Student: The target is a core-binding (CB) domain-containing protein from Parabacteroides: MRNKDFCILMLEQEKQKRSNGDESTADLYRATRNHFATFVRERGKSGLLGDVTQDVVQEFIRYLKGKKLRVNSVNSYISNLRAMYNRACRGWKGRPEERPFEGMQLQR

The starting binder is a nanobody: EVQLLESGGGEVQPGGSLRLSCAASGFTLSDYLMSWYRQAPGKQREWVSTIYDEVLIFYAESVKGRFTISRDNAKNTLYLQMSSLRAEDTAVYYCAKGRGFSVDLEGLDADYWGQGTLVTVKP

Predicted complex (target, then binder):
């Protein structure tokens, strides 16, 4: 199995949710994917799943906060990013040991 | 019926430019990952670039900064703008449609291919 681009893996999950009729979850996954893909391109980051480190996640959180988004929206995007990351990593034997979302605190 | 028709290949001098087109029919181009591949004589088919939308755009390292993938959804057409062409860019270029949700950028999981268009970069 290959280390794949995370945004492509999120697109797969978005399409799966939409094909199952879960349009609201698919829309949330698409919005999360778009924010992360834009962040990766604007900040020159690697988009590969294995390169999503704790530092990258913290930078993404700061990136979202700089966009004048509501706290609930930021929290929703980060929660969905974590869910899609964990799903993308299921069964991946080459995954790094680092847990990029461990100990993460969301704003209230 | 899915069809992919490439055009725009030809001969060009080093440093020159070409724009390849791939007219798609039988499906909505914007619903799928769309890619360019190339195959030089005696070599394996090589991934060049993939696009899904304005933010999901990927390039092989060998073409970054020189090639630009784009699409026109109203015309259902994929493009590859090639500039600063080199002798090693000489190849048959193929348009490819990605399968459903499953994709692998380096070994693209394509289900349909065009017939190709030849690009020759002369010495």
């Amino acid at each position: 199995m290959r280390n794949k681009d995370f945004c492509i893996l999120m697109l797969e999950q978005e399409k799966q949710k939409r094909s199952n009729g879960d349009e609201s979850t698919a829309d949330l996954y698409r919005a999360t994917r778009n924010h992360f893909a834009t962040f990766v391109r604007e900040r020159g980051k690697s988009g590969l799943l294995g390169d999503v480190t704790q530092d990258v996640v913290q930078e993404f959180i700061r990136y979202l906060k700089g966009k004048k988004l509501r706290v609930n929206s930021v929290n929703s995007y980060i929660s969905n990013l974590r869910a899609m990351y964990n799903r993308a990593c299921r069964g991946w034997k080459g995954r790094p040991e680092e847990r990029p979302f461990e100990g993460m605190q969301l704003q209230r | 019926e899915v069809q992919l028709l490439e055009s725009g290949g030809g001969e060009v001098q080093p440093g020159g430019s070409l724009r390849l087109s791939c007219a798609a029919s039988g499906f909505t181009l914007s619903d799928y990952l769309m890619s360019w591949y190339r195959q030089a004589p005696g070599k394996q088919r090589e991934w060049v670039s993939t696009i899904y939308d304005e933010v999901l755009i990927f390039y092989a390292e060998s073409v970054k900064g020189r090639f630009t993938i784009s699409r026109d959804n109203a015309k259902n057409t994929l493009y590859l703008q090639m500039s600063s062409l080199r002798a090693e860019d000489t190849a048959v270029y193929y348009c490819a449609k990605g399968r459903g949700f499953s994709v692998d950028l380096e070994g693209l999981d394509a289900d349909y291919w065009g017939q190709g268009t030849l690009v020759t970069v002369k010495p």

How does it sit?

Tutor: The structures and binding effects here are all computed, not measured. Numbering runs sequentially along each chain.

The site is mostly helical. In the binder's CDR2, Y52 lies against target L11 and K15 and hydrogen-bonds to K15, while D53 forms a salt bridge with target R33. Binder V55 rests on target A37, L56 on C7, L11 and R33, and F58 on D5 and I8. From CDR1 and CDR3, L33 and V103 meet target I8, and F101 covers target E12, K15 and Q16. Backbone hydrogen bonds link binder D31 and E54 to target K15 and R41, respectively.

Each mutant is compared with the reference, the best design so far.

Student: Does L33V improve recognition of the target?

Tutor: No, predicted recognition is far worse. L33 leans on target I8, and the shorter valine may not reach it. That is an inference, since the mutant has no reliable modelled pose.

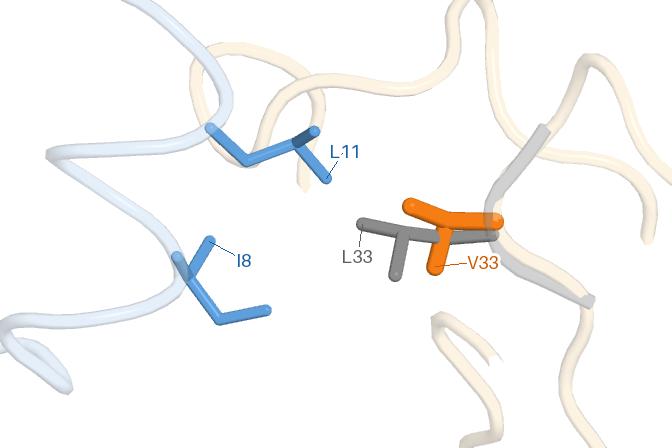
L33V near target I8 and L11, with the old side chain gray, the new one orange and target residues blue. These views use one predicted model apiece and draw its polar contacts as dashes; the text counts only contacts that most of the models share.

Student: What would you expect from Y52F/S102A?

Tutor: Much weaker binding, probably, and no dependable pose emerges. Phenylalanine lacks the hydroxyl Y52 can offer target K15, while S102 in CDR3 only grazes target E12. This pair doesn't separate their effects.

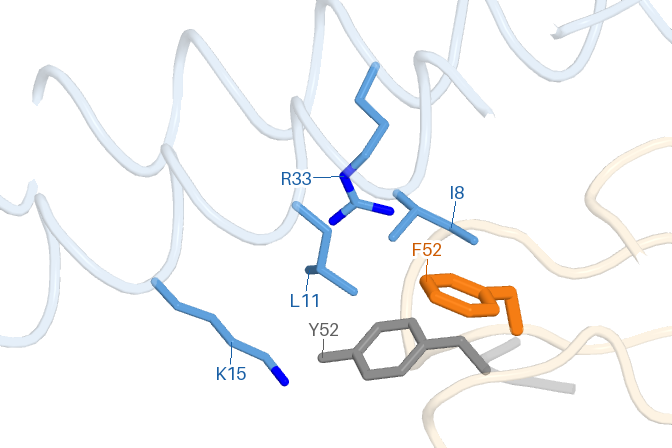
Y52F beside target I8, L11, K15 and R33.

Student: Is V55T something I'd regret ordering?

Tutor: Probably; predicted binding gets far worse. Threonine has valine's shape but trades a methyl for a hydroxyl, which may suit the nonpolar contact with target A37 poorly. Its own contacts are uncertain.

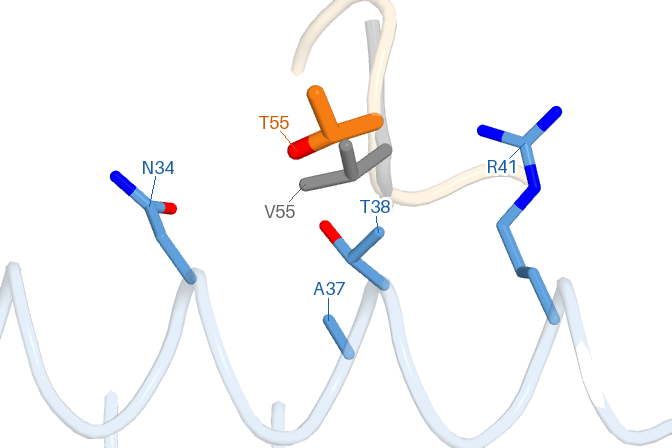
V55T beside target N34, A37, T38 and R41.

Student: Summarise the binding consequence of V55T/D104G.

Tutor: Greatly reduced predicted binding, with no settled pose. D104 in CDR3 has no lasting target contact to lose, and changing it to glycine fails to rescue V55T.

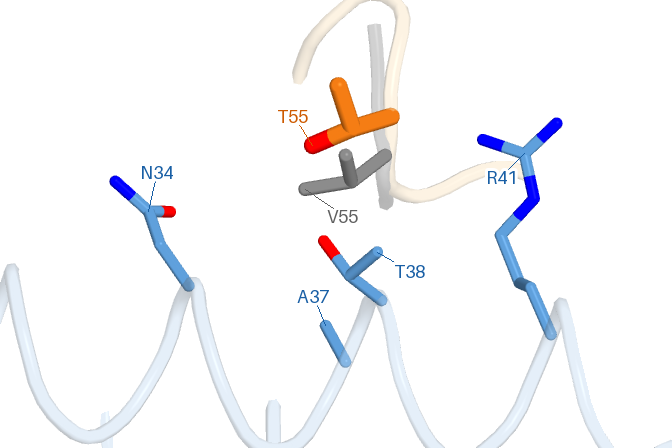
V55T with target N34, A37, T38 and R41.

Student: True or false: G107N would outperform the reference.

Tutor: False, they are predicted to roughly tie. Neither glycine nor asparagine at this CDR3 position steadily touches the target, which may explain the tolerance. The swap isn't kept.

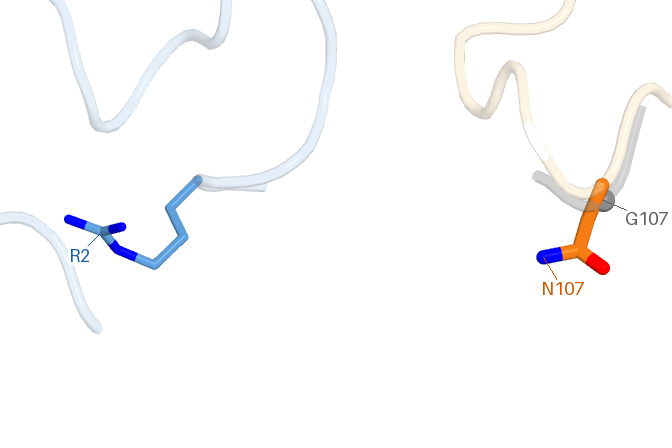
G107N with target R2.

Student: Would D53S/V103L compromise the binder's hold?

Tutor: Yes, likely severely, and the mutant can't be placed with confidence. Serine lacks the charge for the salt bridge to target R33, and leucine may crowd target I8. Either or both could be responsible.

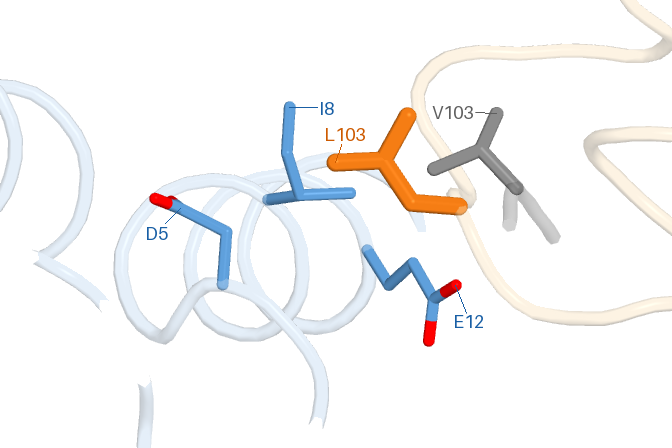
V103L near target D5, I8 and E12.

Student: Does F101N improve recognition?

Tutor: No; predicted recognition is about the same, so the reference stays. The ring covers target E12, K15 and Q16, whereas asparagine just brushes E12. Packing against these polar residues apparently adds little.

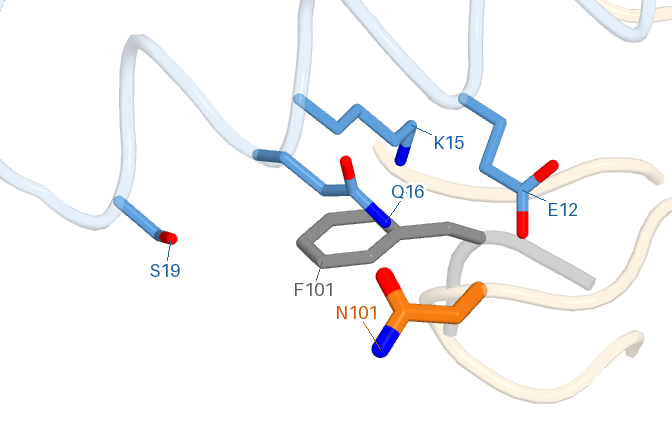
F101N beside target E12, K15, Q16 and S19.

Student: What should I expect from L33I/Y52L?

Tutor: Expect far weaker binding, with no trustworthy pose. Isoleucine changes the branching next to target I8, and leucine removes the ring and hydroxyl facing target L11 and K15. Their separate costs are unknown.

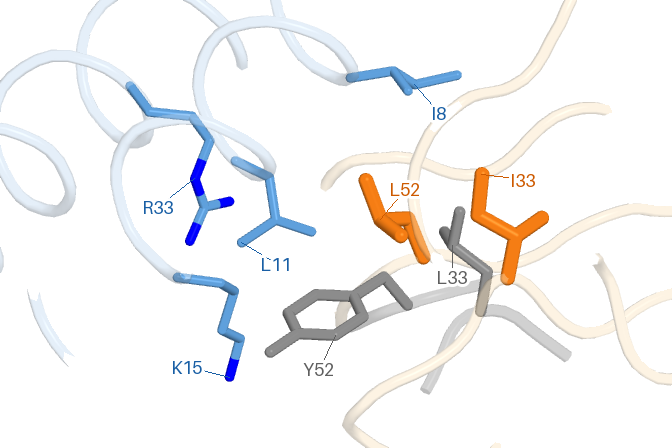
L33I/Y52L near target I8, L11, K15 and R33.

Student: Would I regret ordering V103A?

Tutor: No, it improves predicted binding and becomes the reference. Where valine meets only target I8, alanine nestles against K4, I8 and L9, and its backbone hydrogen-bonds to that of target D5. The smaller side chain seems to let CDR3 come closer. Binder F101 also gains target L11, while Y52 loses its packing against target K15.

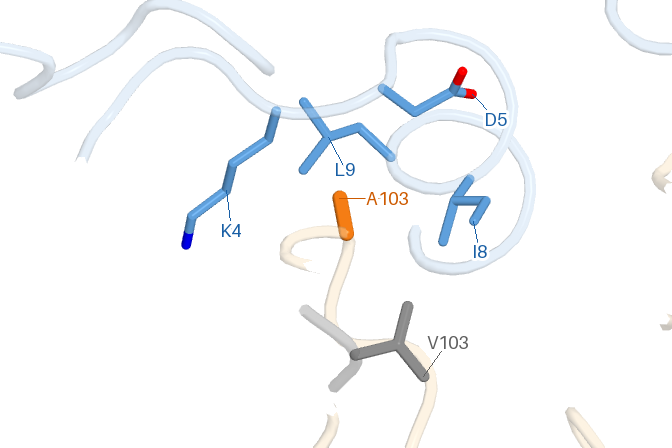
V103A among target K4, D5, I8 and L9.

Student: Sum up the effect of V55T on this new reference.

Tutor: Sharply reduced binding again, by prediction, with no clear pose. V55 still rests on target A37 in the reference, and V103A doesn't seem to make a polar group there any more welcome.

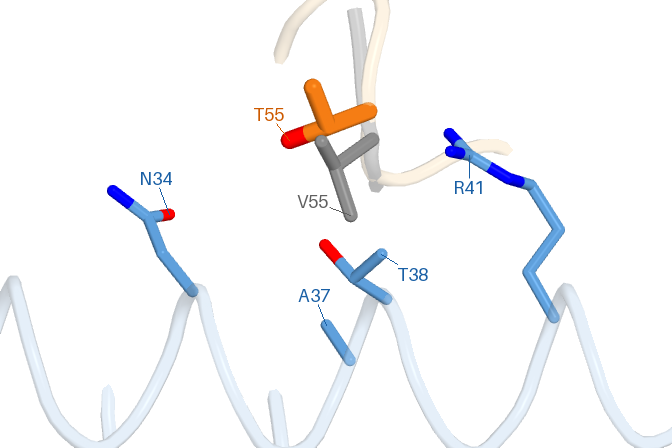
V55T near target N34, A37, T38 and R41.

Student: True or false: L33Y would beat the reference.

Tutor: False, it is predicted to fall far short. L33 only skims target I8 in this reference, so lost contact hardly explains it. Tyrosine may be too bulky or disturb neighbouring loops, but there is no firm pose to check.

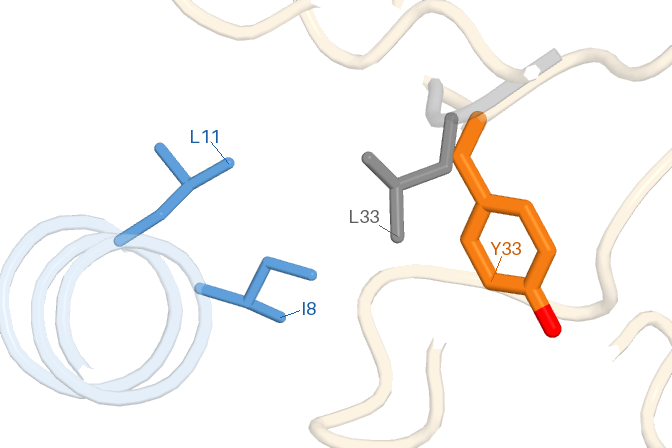
L33Y beside target I8 and L11.

Student: Would L105Y loosen the hold?

Tutor: Yes, it likely would. This CDR3 leucine lies against target I8, while tyrosine meets D5 instead. Binder A103 loses target K4 and the backbone bond to D5, and F101 loses target E12. The larger ring plausibly unseats the loop.

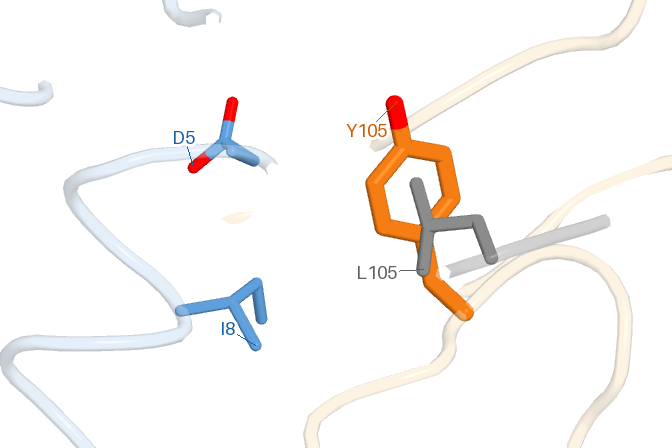
L105Y near target D5 and I8.

Student: Does L29F/D104E give better recognition?

Tutor: No, predicted recognition worsens. Position 29 in CDR1 makes no stable target contact either way. E104 packs against target K4, which D104 only grazes, and Y52 regains its packing on target K15. But F101 loses target L11, and A103 its backbone bond to target D5. Those losses may outweigh the gains, though neither swap can be singled out.

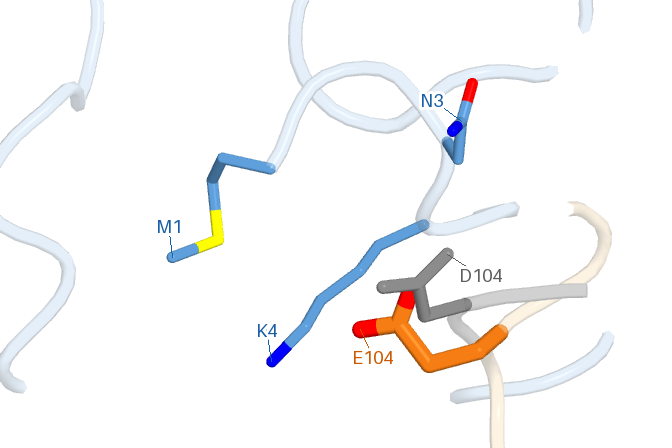
D104E beside target M1, N3 and K4.

Student: What would you expect with L33K?

Tutor: Much weaker binding, likely, and no convincing pose emerges. Lysine would bring a charge beside the nonpolar target I8. Since valine and tyrosine also fare badly, both leucine's shape and its hydrophobicity probably matter.

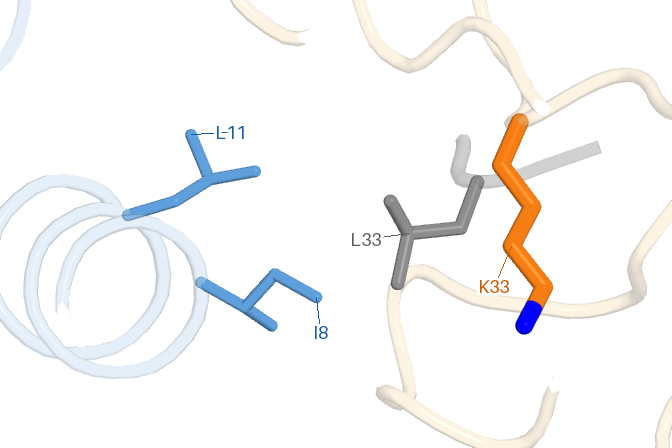
L33K near target I8 and L11.

Student: Is Y52F alone an order I'd regret?

Tutor: Probably; predicted binding gets worse. The ring still lies on target L11, but the hydrogen bond to target K15 disappears. Only the hydroxyl is removed, which suggests that bond is worth keeping.

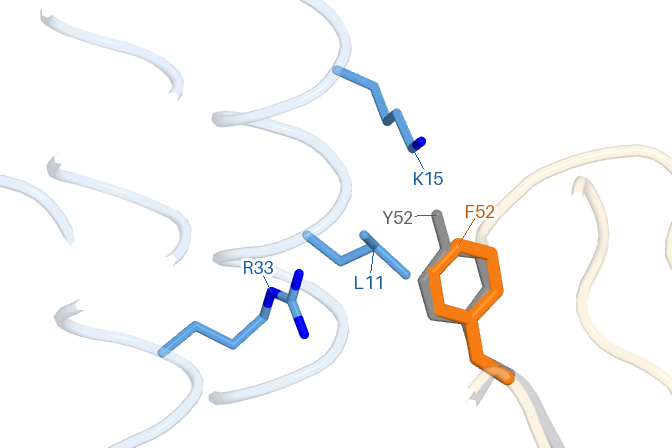
Y52F with target L11, K15 and R33.

Student: Summarise what D53T/F101T does to binding.

Tutor: Predicted binding drops steeply, and the pose is unresolved. T53 has no charge to pair with target R33, and T101 has no ring to cover target L11, E12 and K15. The earlier tolerance of F101N points toward position 53, but that comparison uses another reference, and D53 is never swapped alone.

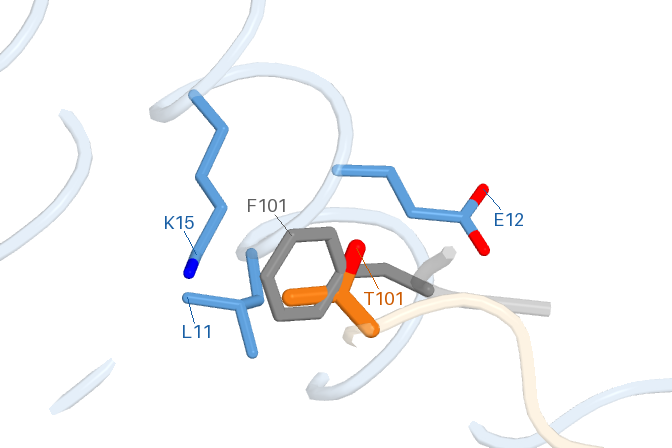
F101T beside target L11, E12 and K15.

Student: True or false: G98R/G100S would outperform the reference.

Tutor: True, it is predicted to bind better, and both swaps are kept. Neither CDR3 position steadily touches the target before or after, so direct contacts don't explain the gain. Replacing glycines may stiffen the loop. Elsewhere, Y52 packs against target K15 again, V55 trades target A37 for N34, and the backbone bond to target R41 passes from E54 to V55.

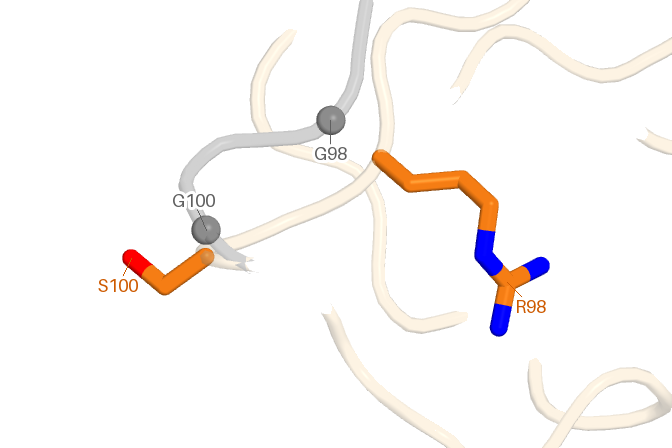
G98R/G100S in the binder.

Student: Would L33I/V55F compromise the hold?

Tutor: Yes, a large loss is predicted, with no reliable pose. In the reference, L33 rests on target I8 and V55 on target N34. Isoleucine may fit the first spot poorly, and phenylalanine may overfill the second, but their effects can't be separated.

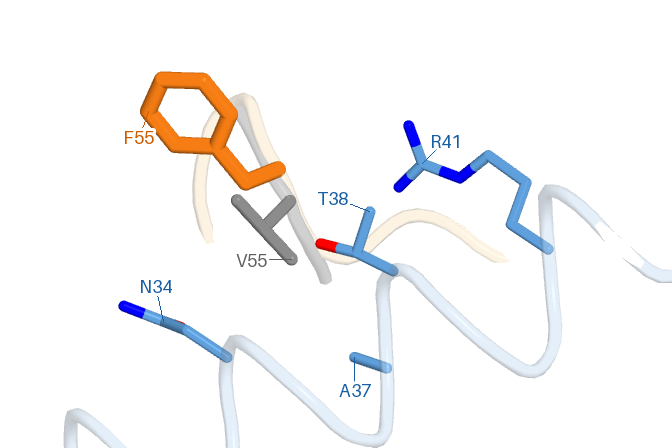
V55F beside target N34, A37, T38 and R41.

Student: Which design comes out best overall?

Tutor: The one carrying G98R/G100S/V103A. It is predicted to bind far better than the start, with a confidently modelled interface.

Its sequence is: EVQLLESGGGEVQPGGSLRLSCAASGFTLSDYLMSWYRQAPGKQREWVSTIYDEVLIFYAESVKGRFTISRDNAKNTLYLQMSSLRAEDTAVYYCAKRRSFSADLEGLDADYWGQGTLVTVKP

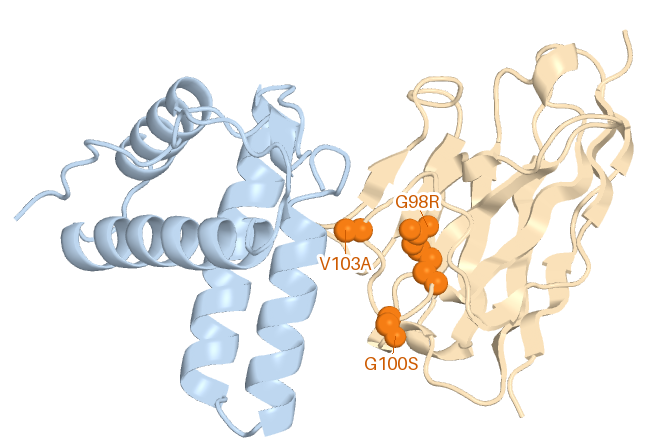
The final complex, with the target pale blue, the binder pale orange and the G98R/G100S/V103A side chains as orange spheres.

Student: So what does this target want from a binder?

Tutor: The predictions favor nonpolar cover for target I8 and L11, flanked by polar bonds. Binder L33, F58, A103 and L105 surround I8, while Y52, L56 and F101 cover L11, though L56 and F58 are never varied.

On the binder, they favor leucine at 33 and 105, valine at 55, tyrosine at 52 for its hydrogen bond to target K15, and probably aspartate at 53 for target R33. A small alanine at 103 appears to allow backbone pairing with target D5, and R98 with S100 seems to help indirectly. Positions 101 and 107 accept asparagine, at least in the starting design.

They disfavor shorter, bulkier or charged residues at 33, threonine at 55, losing the hydroxyl at 52, and swaps that cost A103 its backbone bond, even when they add packing elsewhere.